Acidic and basic side chains sit close together on this target site, with a few aromatic and greasy residues between them. A binder has to answer each charge with its opposite, avoid setting like against like, and still find enough nonpolar surface to pack on. The target is a putative Fis-like DNA-binding protein from bacteria, and the sequence shown may be only one domain of it. The binder is an antibody Fv, made of a heavy chain (HC) and a light chain (LC). Every structure and ranking here comes from computational modelling, and nothing was tested in the lab.

Target sequence: MAKSARNKTPVKKHSAPRTGAATVRVKNPPLRDYTEEALQKYFGDLNGHRPGDLYELVLGEIEEPLFKTVLDYTKGNQSVAAEILGINRATLRKKLRHYQLLG

Starting design: VH: QVQLQQSGDDLVKPGASVKLSCKASGYAFISYAMDWIKQRPGQGLEWIGRIVPGSEKAYYNEIFKGKATLTVDISSSTAYIQLSSLSSEDSAVYFCARGRLKTRAMDYWGQGTSVTVSS VL: DIQMTQSPASLSASVGETVTITCRTSGDTDGYLAWYQQKQGKSPQLLVYNANSLADGVPSRFSGSGSVTQYTLKISSLQPEDFGNYYCQHYEYPPYTFGGGTKVEIK

Co-folded model of the target and the binder:
Amino acid sequence: MAKSARNKTPVKKHSAPRTGAATVRVKNPPLRDYTEEALQKYFGDLNGHRPGDLYELVLGEIEEPLFKTVLDYTKGNQSVAAEILGINRATLRKKLRHYQLLG
Amino acid sequence: QVQLQQSGDDLVKPGASVKLSCKASGYAFISYAMDWIKQRPGQGLEWIGRIVPGSEKAYYNEIFKGKATLTVDISSSTAYIQLSSLSSEDSAVYFCARGRLKTRAMDYWGQGTSVTVSS
Amino acid sequence: DIQMTQSPASLSASVGETVTITCRTSGDTDGYLAWYQQKQGKSPQLLVYNANSLADGVPSRFSGSGSVTQYTLKISSLQPEDFGNYYCQHYEYPPYTFGGGTKVEIK
């Protein structure tokens, strides 16, 4: 069991609280939990109306801060940002244009 | 039935600001973006910008940055545009439109608000 | 920014004629192009979205076609209520610019 300890993997448990998530933080839940919580609030705020265009709404709310944060991390280097994101540079450039992050 | 009801026409002085409203009904306001479009008398349509109500994130045509500010009040299902430092170039009809863009373009439009900047 | 060149700027036609309006774009809009009709003193109304999809309630005499950088609105069998201004718009990425418009007048 613990032998993965060197190759790491997380254990102990300990405890560790709140976590089982992809990013282990003592105070903050994983991104998937924030997304679920935001969507639950969103569905509660519809005032009896049917939601629409939800895919584009959610995708935009996640993608824009993702690309902005990675671009800031790479100091505007789009090639390095694309490598970090695991997408090709042409795809990244199209998305940056969409979110007005090219300027 | 989707309806976008815009505020009444305004006559304003040069250098002043004006805030126009667009009240939405008949659909889930938080689910769709709102776009604003300018039309000068006898001229074509100019896209000003777009606001996403849930995040209040706004996207602007560069030529309107500093001129227009888009906001929303989710509790009243109302979108706003504020126009600052008004000049004769700002005299126009301003439309709001529900922006579905890559889904179904701008499928519903308000009736327009005419702003006249008197010299 | 994608620039939109709409032609003709105006045209005159008789009731029953078929007319076409062309919108050329300075970059690939990936089919994200709409057509609007605006009658004098009124708000624009959506006719066609995504190049060739007819909006709800729009008569079938309207049709859109085209791809990449060249798009066409066709009005078959022109009716009295079809006279007015027509605008194309792209929405591939901001700014979501409009064409200059085409005024369709009765001959």
């Amino acid at each position: 069991m613990a032998k993965s300890a060197r190759n790491k993997t997380p254990v102990k448990k300990h405890s560790a609280p709140r976590t089982g998530a992809a990013t282990v933080r003592v105070k903050n839940p994983p991104l998937r939990d924030y997304t679920e919580e935001a969507l639950q609030k969103y569905f509660g705020d519809l005032n009896g109306h049917r939601p629409g265009d939800l895919y584009e709404l959610v995708l935009g709310e996640i993608e824009e801060p993702l690309f902005k944060t990675v671009l800031d991390y790479t100091k505007g280097n789009q090639s390095v940002a694309a490598e970090i994101l695991g997408i090709n540079r042409a795809t990244l450039r199209k998305k940056l244009r969409h979110y007005q992050l090219l300027g | 039935q989707v309806q976008l009801q815009q505020s009444g026409d305004d006559l304003v002085k040069p250098g002043a600001s004006v805030k126009l409203s667009c009240k939405a009904s008949g659909y889930a306001f938080i689910s769709y973006a709102m776009d604003w479009i300018k039309q000068r008398p006898g001229q074509g349509l100019e896209w000003i910008g777009r606001i996403v109500p849930g995040s209040e994130k706004a996207y602007y045509n560069e030529i309107f940055k500093g001129k227009a500010t888009l906001t929303v009040d989710i509790s009243s299902s109302t979108a706003y545009i504020q126009l600052s430092s008004l000049s004769s170039e700002d005299s126009a009809v301003y439309f709001c439109a529900r922006g579905r863009l890559k889904t179904r373009a701008m499928d519903y439009w308000g009736q327009g608000t005419s702003v006249t900047v008197s010299s | 920014d994608i620039q939109m060149t709409q032609s003709p700027a105006s045209l005159s036609a008789s009731v029953g004629e078929t007319v076409t309006i062309t919108c050329r774009t300075s970059g690939d809009t990936d089919g994200y192009l709409a057509w609007y009709q605006q009658k004098q003193g009124k708000s624009p109304q959506l006719l066609v979205y995504n190049a060739n999809s007819l909006a709800d309630g729009v008569p079938s005499r309207f049709s859109g076609s085209g791809s990449v950088t060249q798009y066409t609105l066709k009005i078959s069998s022109l009716q009295p209520e079809d006279f007015g201004n027509y605008y194309c718009q792209h929405y591939e990425y901001p700014p979501y610019t409009f064409g200059g418009g085409t005024k369709v007048e009765i001959k």

Residues are numbered sequentially along each chain, not by an antibody scheme. The target's acidic groups include D45, D53, E56, E61 and E64, and its basic ones K94 and R97. Y42, L57 and Y99 offer packing surface, while H49 to D53 form a loop.

In the starting model, HC does most of the work. In CDR-H1, I30 packs on target Y42, D45 and L46, and S31 hydrogen-bonds to Y42. In CDR-H2, S55 hydrogen-bonds to E61, K57 forms a salt bridge with E64, and Y59 reaches E64, Y99 and Q100. In CDR-H3, R100 pairs with D53. LC adds Y93, packed on R97, and P94, packed on H98 and Q100.

### LC Y93->F + P94->I

This double swap in CDR-L3 ranks far worse than the starting design, which stays the running best. Before the change, Y93 lies against target R97, and P94 against H98 and Q100. Afterward, the model cannot place either new side chain with confidence. F93 keeps the aromatic ring and I94 is still nonpolar, so the contacts alone don't say which swap does the damage.

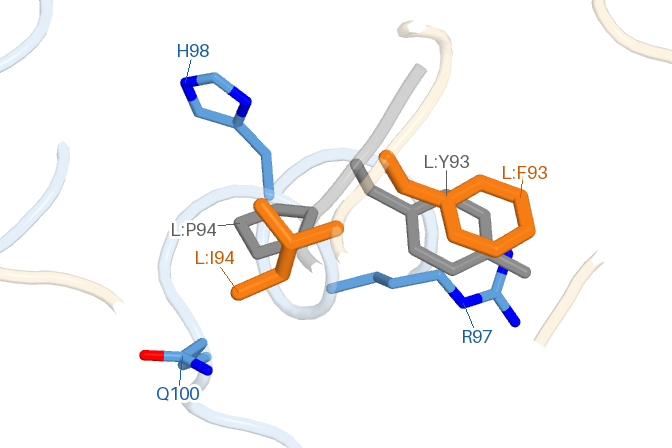
LC Y93->F and P94->I near target residues R97, H98 and Q100, with the old side chains in gray, the new ones in orange and the target in blue. In every panel, a dashed line is a polar contact in that particular model; the discussion ignores those that don't recur across predictions.

### LC P94->Q

Changing P94 alone is also strongly disfavored by the calculation, and the starting design remains the running best. The proline's packing on target H98 and Q100 gives way to a glutamine whose position the model cannot settle. Glutamine is polar and more flexible than proline, which may make it a poorer fit here. This single swap shows that losing P94 can be costly in the model without any change at Y93.

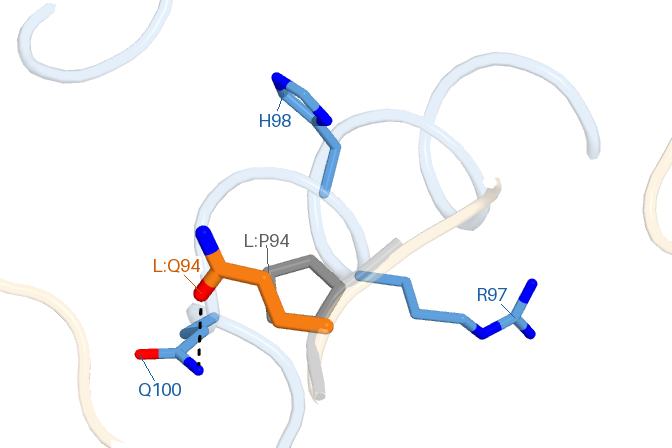
LC P94->Q near target residues R97, H98 and Q100.

### HC K57->E

Reversing the charge in CDR-H2 gives a design that underperforms the running best in silico, so K57 stays. K57 forms a salt bridge with target E64. E57 instead brings a second negative charge close to that glutamate, and the likely reason for the drop is repulsion between the two. HC L101 gains packing on D53, but this does not rescue the ranking.

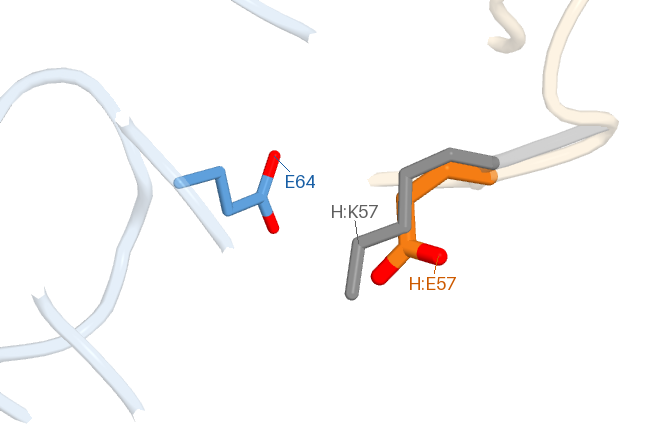
HC K57->E beside target residue E64.

### HC V52->I + K57->R

This pair of CDR-H2 swaps ranks better than the starting design and becomes the new running best, so I52 and R57 are carried forward. Position 52 changes little: both valine and isoleucine sit only at the margin of target L57 and E61. At 57, arginine keeps the salt bridge with E64, packs on the same residue, and adds a side-chain hydrogen bond to the backbone of Y99. Those extra contacts plausibly help, but the swaps came together, so the gain can't be assigned to R57 alone.

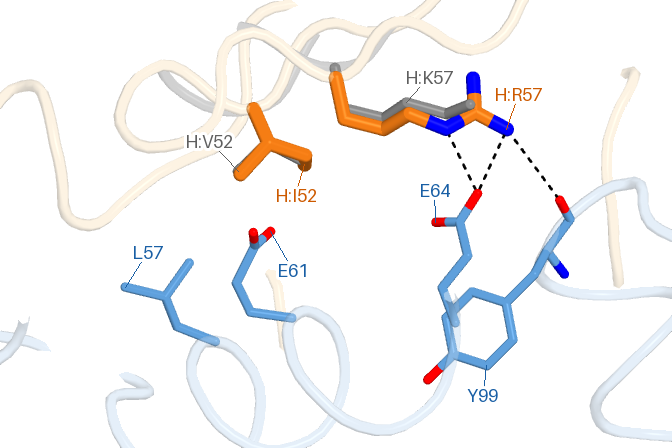
HC V52->I and K57->R near target residues L57, E61, E64 and Y99.

### LC E92->D

Shortening this acidic side chain in CDR-L3 leaves the predicted ranking about level, and the running best keeps E92. The glutamate is only marginally in contact with target K94 and H98, and the aspartate keeps just a marginal contact with H98. The negative charge is retained and there was little contact to lose, which fits the flat result.

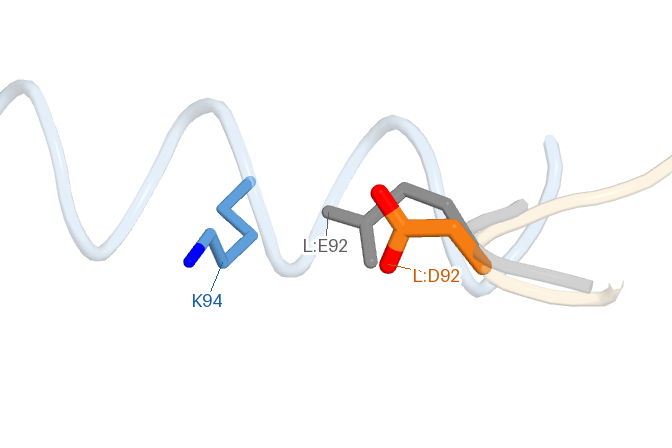
LC E92->D near target residue K94.

### HC R57->F

Replacing the arginine with phenylalanine makes almost no difference to the computed ranking, so R57 is kept. The contact list would suggest otherwise. F57 still packs on target E64, but the salt bridge and the hydrogen bond to the backbone of Y99 are gone, and neighboring HC Y59 loses its hydrogen bond to E64. The contacts don't explain why the design holds level. The result does warn against treating a positive charge at 57 as essential.

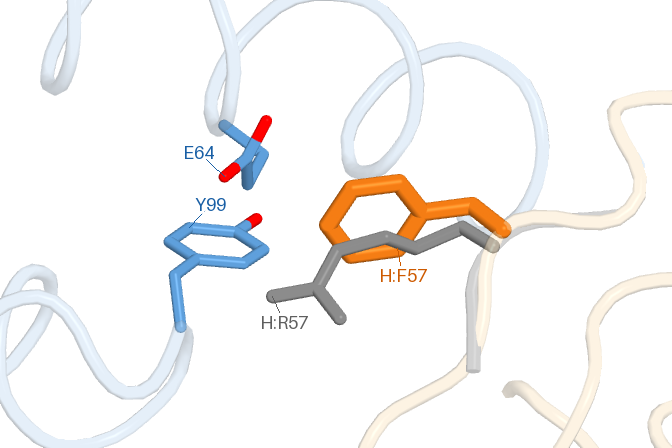
HC R57->F near target residues E64 and Y99.

### HC R104->H + LC P94->N

This design, with one swap in CDR-H3 and one in CDR-L3, falls far behind the running best in the predictions, and neither swap is kept. R104 has only a slight contact with target H98, whereas P94 packs on H98 and Q100. The model places neither H104 nor N94 with confidence. Asparagine, like glutamine, puts a polar group where the proline was, so N94 may well contribute, but the pairing leaves the role of H104 open.

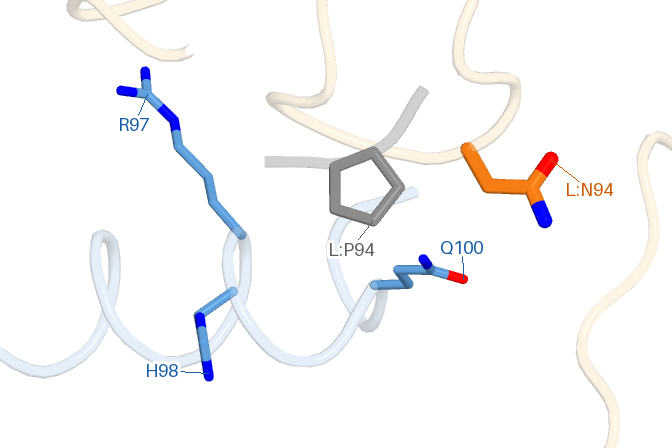
LC P94->N near target residues R97, H98 and Q100.

### HC G26->L + LC Y93->V

Together, these swaps rank worse than the running best, which keeps G26 and Y93. At HC 26, both glycine and leucine touch target H49 only lightly. At LC 93, valine still packs on R97, but it is smaller than tyrosine and has no aromatic ring. That loss is a reasonable suspect, though this design can't separate it from the change at 26.

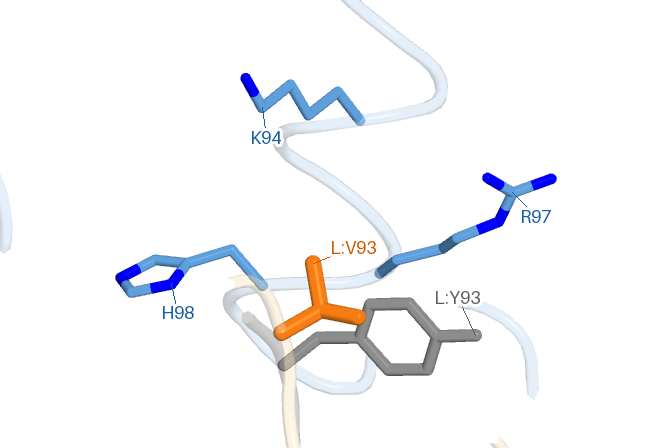
LC Y93->V near target residues K94, R97 and H98.

### HC Y59->V + R104->K

The calculation disfavors this pair, and the running best stands with Y59 and R104. Y59 hydrogen-bonds to target E64 and packs on E64, Y99 and Q100; V59 keeps only the packing on Q100. HC R57 also loses its hydrogen bond to the backbone of Y99. New packing by S55 on E61 and by L101 on D53 doesn't make up the difference. At 104, lysine keeps the positive charge and the same slight contact with H98, so the smaller, nonpolar V59 looks the likelier cause, although the two swaps were not tested apart.

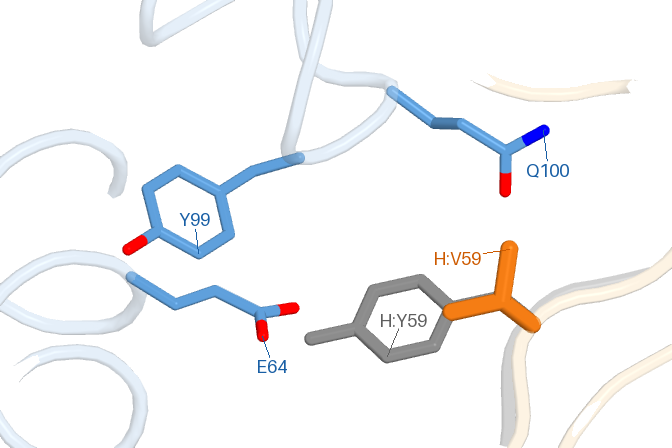
HC Y59->V near target residues E64, Y99 and Q100.

### HC Y27->F

Removing one hydroxyl from CDR-H1 produces a design that ranks about even with the running best, and Y27 stays. Both tyrosine and phenylalanine make only a slight contact with target H49. The hydroxyl appears to do little for the predicted interface, which fits how marginal this position is.

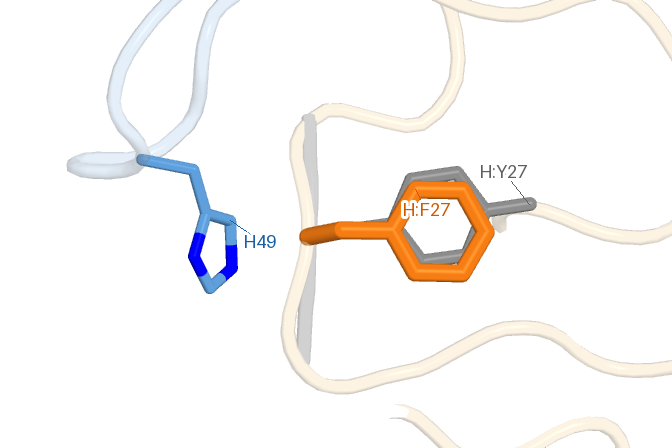
HC Y27->F near target residue H49.

### HC G26->Y

Going from no side chain to a large aromatic one is also roughly neutral in silico, and G26 is retained. Despite its size, Y26 touches target H49 no more than glycine did. Bulk seems to bring nothing here because it finds no new surface to pack on.

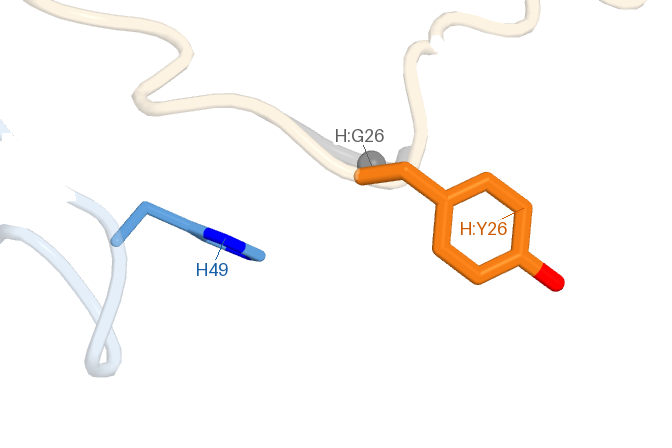
HC G26->Y near target residue H49.

### LC Y93->I

On its own, this swap ranks worse than the running best, so Y93 remains. Isoleucine still packs on target R97, which means the simple presence of a contact doesn't account for the drop. What has gone is the aromatic ring and its hydroxyl, and an aromatic side chain lying against a positively charged arginine is often favorable. That reading also suits the earlier design carrying V93.

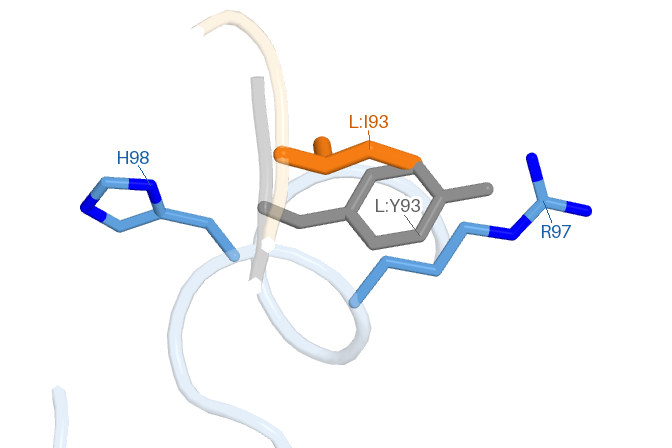
LC Y93->I near target residues R97 and H98.

### HC G54->Y

Adding a tyrosine in CDR-H2 outperforms the running best in silico, and Y54 is carried forward alongside I52 and R57. G54 has no steady contact with the target. Y54 packs on Y42, L57 and E61, a patch with aromatic, greasy and acidic character. A large aromatic side chain that also carries a hydroxyl suits such a mixed surface, and this new packing is the likely source of the predicted gain. Because the swap was made alone, the improvement belongs to it.

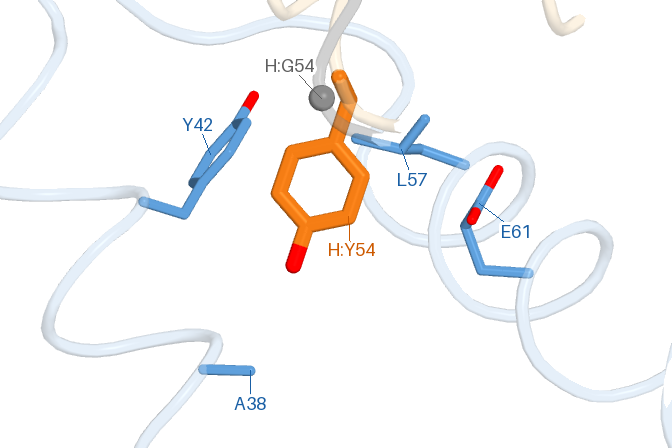
HC G54->Y near target residues A38, Y42, L57 and E61.

### HC M34->I

This swap leaves the ranking essentially unchanged, and the running best keeps M34. Neither methionine nor isoleucine makes steady contact with the target. One nonpolar side chain replaces another away from the interface, so a neutral prediction is unsurprising.

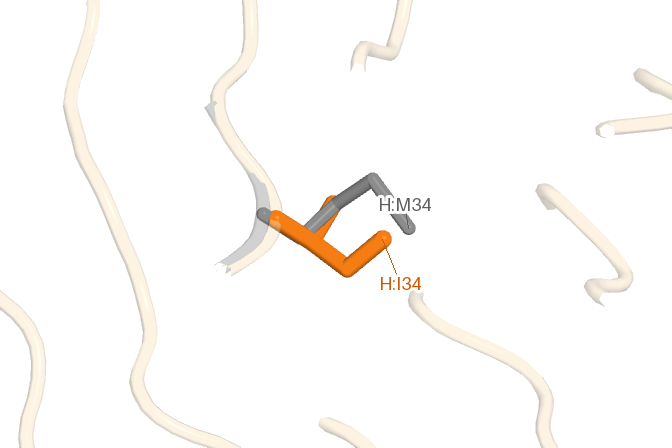
HC M34->I, with no target residue close enough to be drawn.

### HC I30->L + LC Y96->F

The two swaps together come out about equal to the running best, which keeps I30 and Y96. L30 still packs on target Y42 and D45 but loses L46, while HC S31 gains a hydrogen bond to the backbone of G52. On LC, Y96 has a slight contact with H98 that F96 lacks. Both swaps preserve the general character of the side chain, which may be why the prediction barely moves, though opposing effects could also cancel.

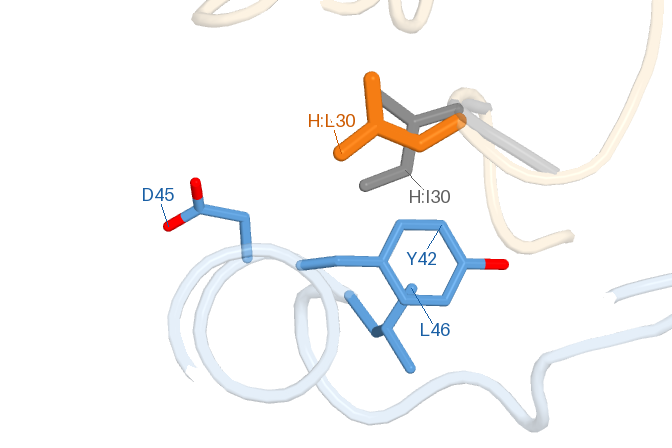
HC I30->L near target residues Y42, D45 and L46.

### HC S55->N + LC E92->R

This combination ranks far worse than the running best, so S55 and E92 stay. N55 keeps the hydrogen bond to target E61 and even packs on it. R92, by contrast, places a positive charge close to K94, and repulsion there is a plausible part of the problem. There are other changes too: HC K102 loses its backbone hydrogen bond to D53 and its packing there, while S31 and Y32 gain contacts in the same loop. The swaps were not separated, so the blame stays shared.

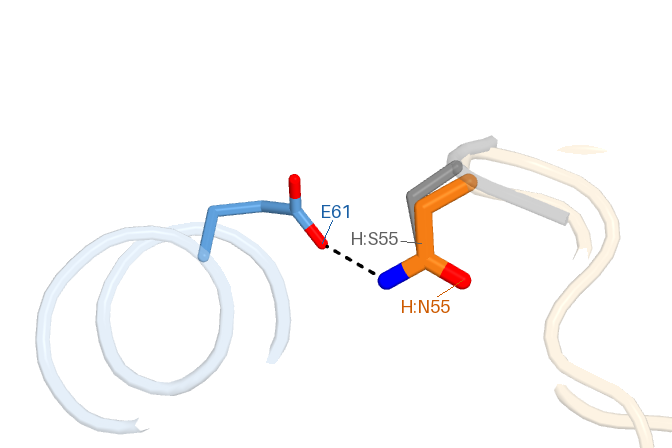
HC S55->N near target residue E61.

### HC S31->P

Proline at this CDR-H1 position is heavily disfavored by the calculation, and S31 is retained. S31 hydrogen-bonds to target Y42 and packs on P51 and G52. P31 packs on Y42 but has no hydroxyl with which to replace that hydrogen bond. The disruption spreads: HC I30 loses its packing on D45 and L46, and K102 loses its packing on D53. Y32 gains contact with G52, evidently not enough to compensate.

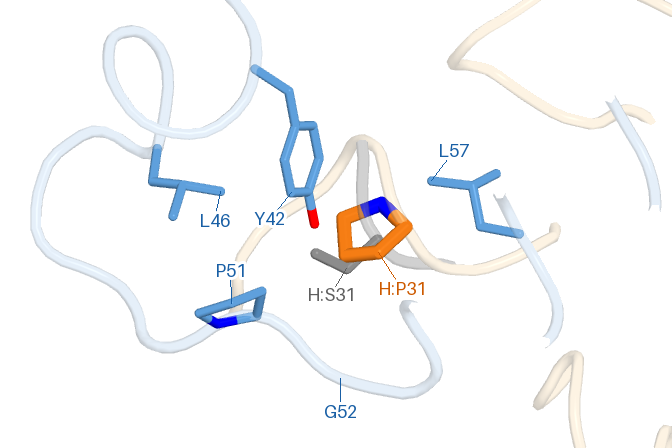
HC S31->P near target residues Y42, L46, P51, G52 and L57.

### The overall best

The best-ranked design is the one that entered the last comparison: the starting antibody with HC V52->I, K57->R and G54->Y. It is predicted to be far better than the start, and its modelled interface is confident, though real binding remains unknown.

Final design: VH: QVQLQQSGDDLVKPGASVKLSCKASGYAFISYAMDWIKQRPGQGLEWIGRIIPYSERAYYNEIFKGKATLTVDISSSTAYIQLSSLSSEDSAVYFCARGRLKTRAMDYWGQGTSVTVSS VL: DIQMTQSPASLSASVGETVTITCRTSGDTDGYLAWYQQKQGKSPQLLVYNANSLADGVPSRFSGSGSVTQYTLKISSLQPEDFGNYYCQHYEYPPYTFGGGTKVEIK

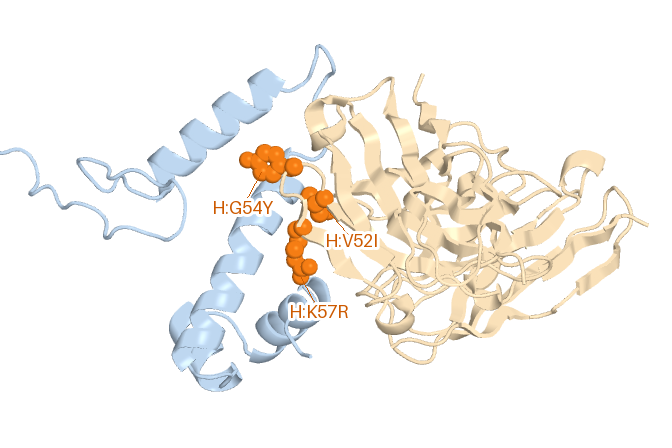
The whole final complex, with the target in pale blue, the binder in pale orange and the side chains that differ from the start as orange spheres.

### What this target wants from a binder

The predictions favor a CDR-H2 that covers the target's acidic helix residues while also packing. At HC 54, a large aromatic side chain is favored over glycine, since tyrosine reaches Y42, L57 and E61. At HC 57, the side chain should not be acidic, because E64 is close by. Arginine is a good choice, but phenylalanine ranks about the same, so packing may serve as well as charge. Y59 is worth keeping for its contacts with E64, Y99 and Q100, with the caveat that its replacement was tested only alongside another swap.

In CDR-H1, a small hydroxyl-bearing residue is favored at 31, and proline should be avoided. Position 30 appears to accept either isoleucine or leucine against Y42 and D45. Positions 26 and 27 offer little to gain from the swaps tried. In CDR-H3, R100 and K102 place positive charge near D53 and E56. Neither was varied, so their value is inferred from the contacts alone.

On LC, the predictions favor keeping P94 against H98 and Q100: every design that replaces it ranks far worse, including the one that changes nothing else. Y93 should stay aromatic beside R97, as isoleucine alone ranks worse. An acidic residue at 92 is tolerated, while a positive one near K94 looks risky, though that was seen only in a paired swap. The broader lesson is to match charges residue by residue, and to add bulk only where it finds a surface to pack on.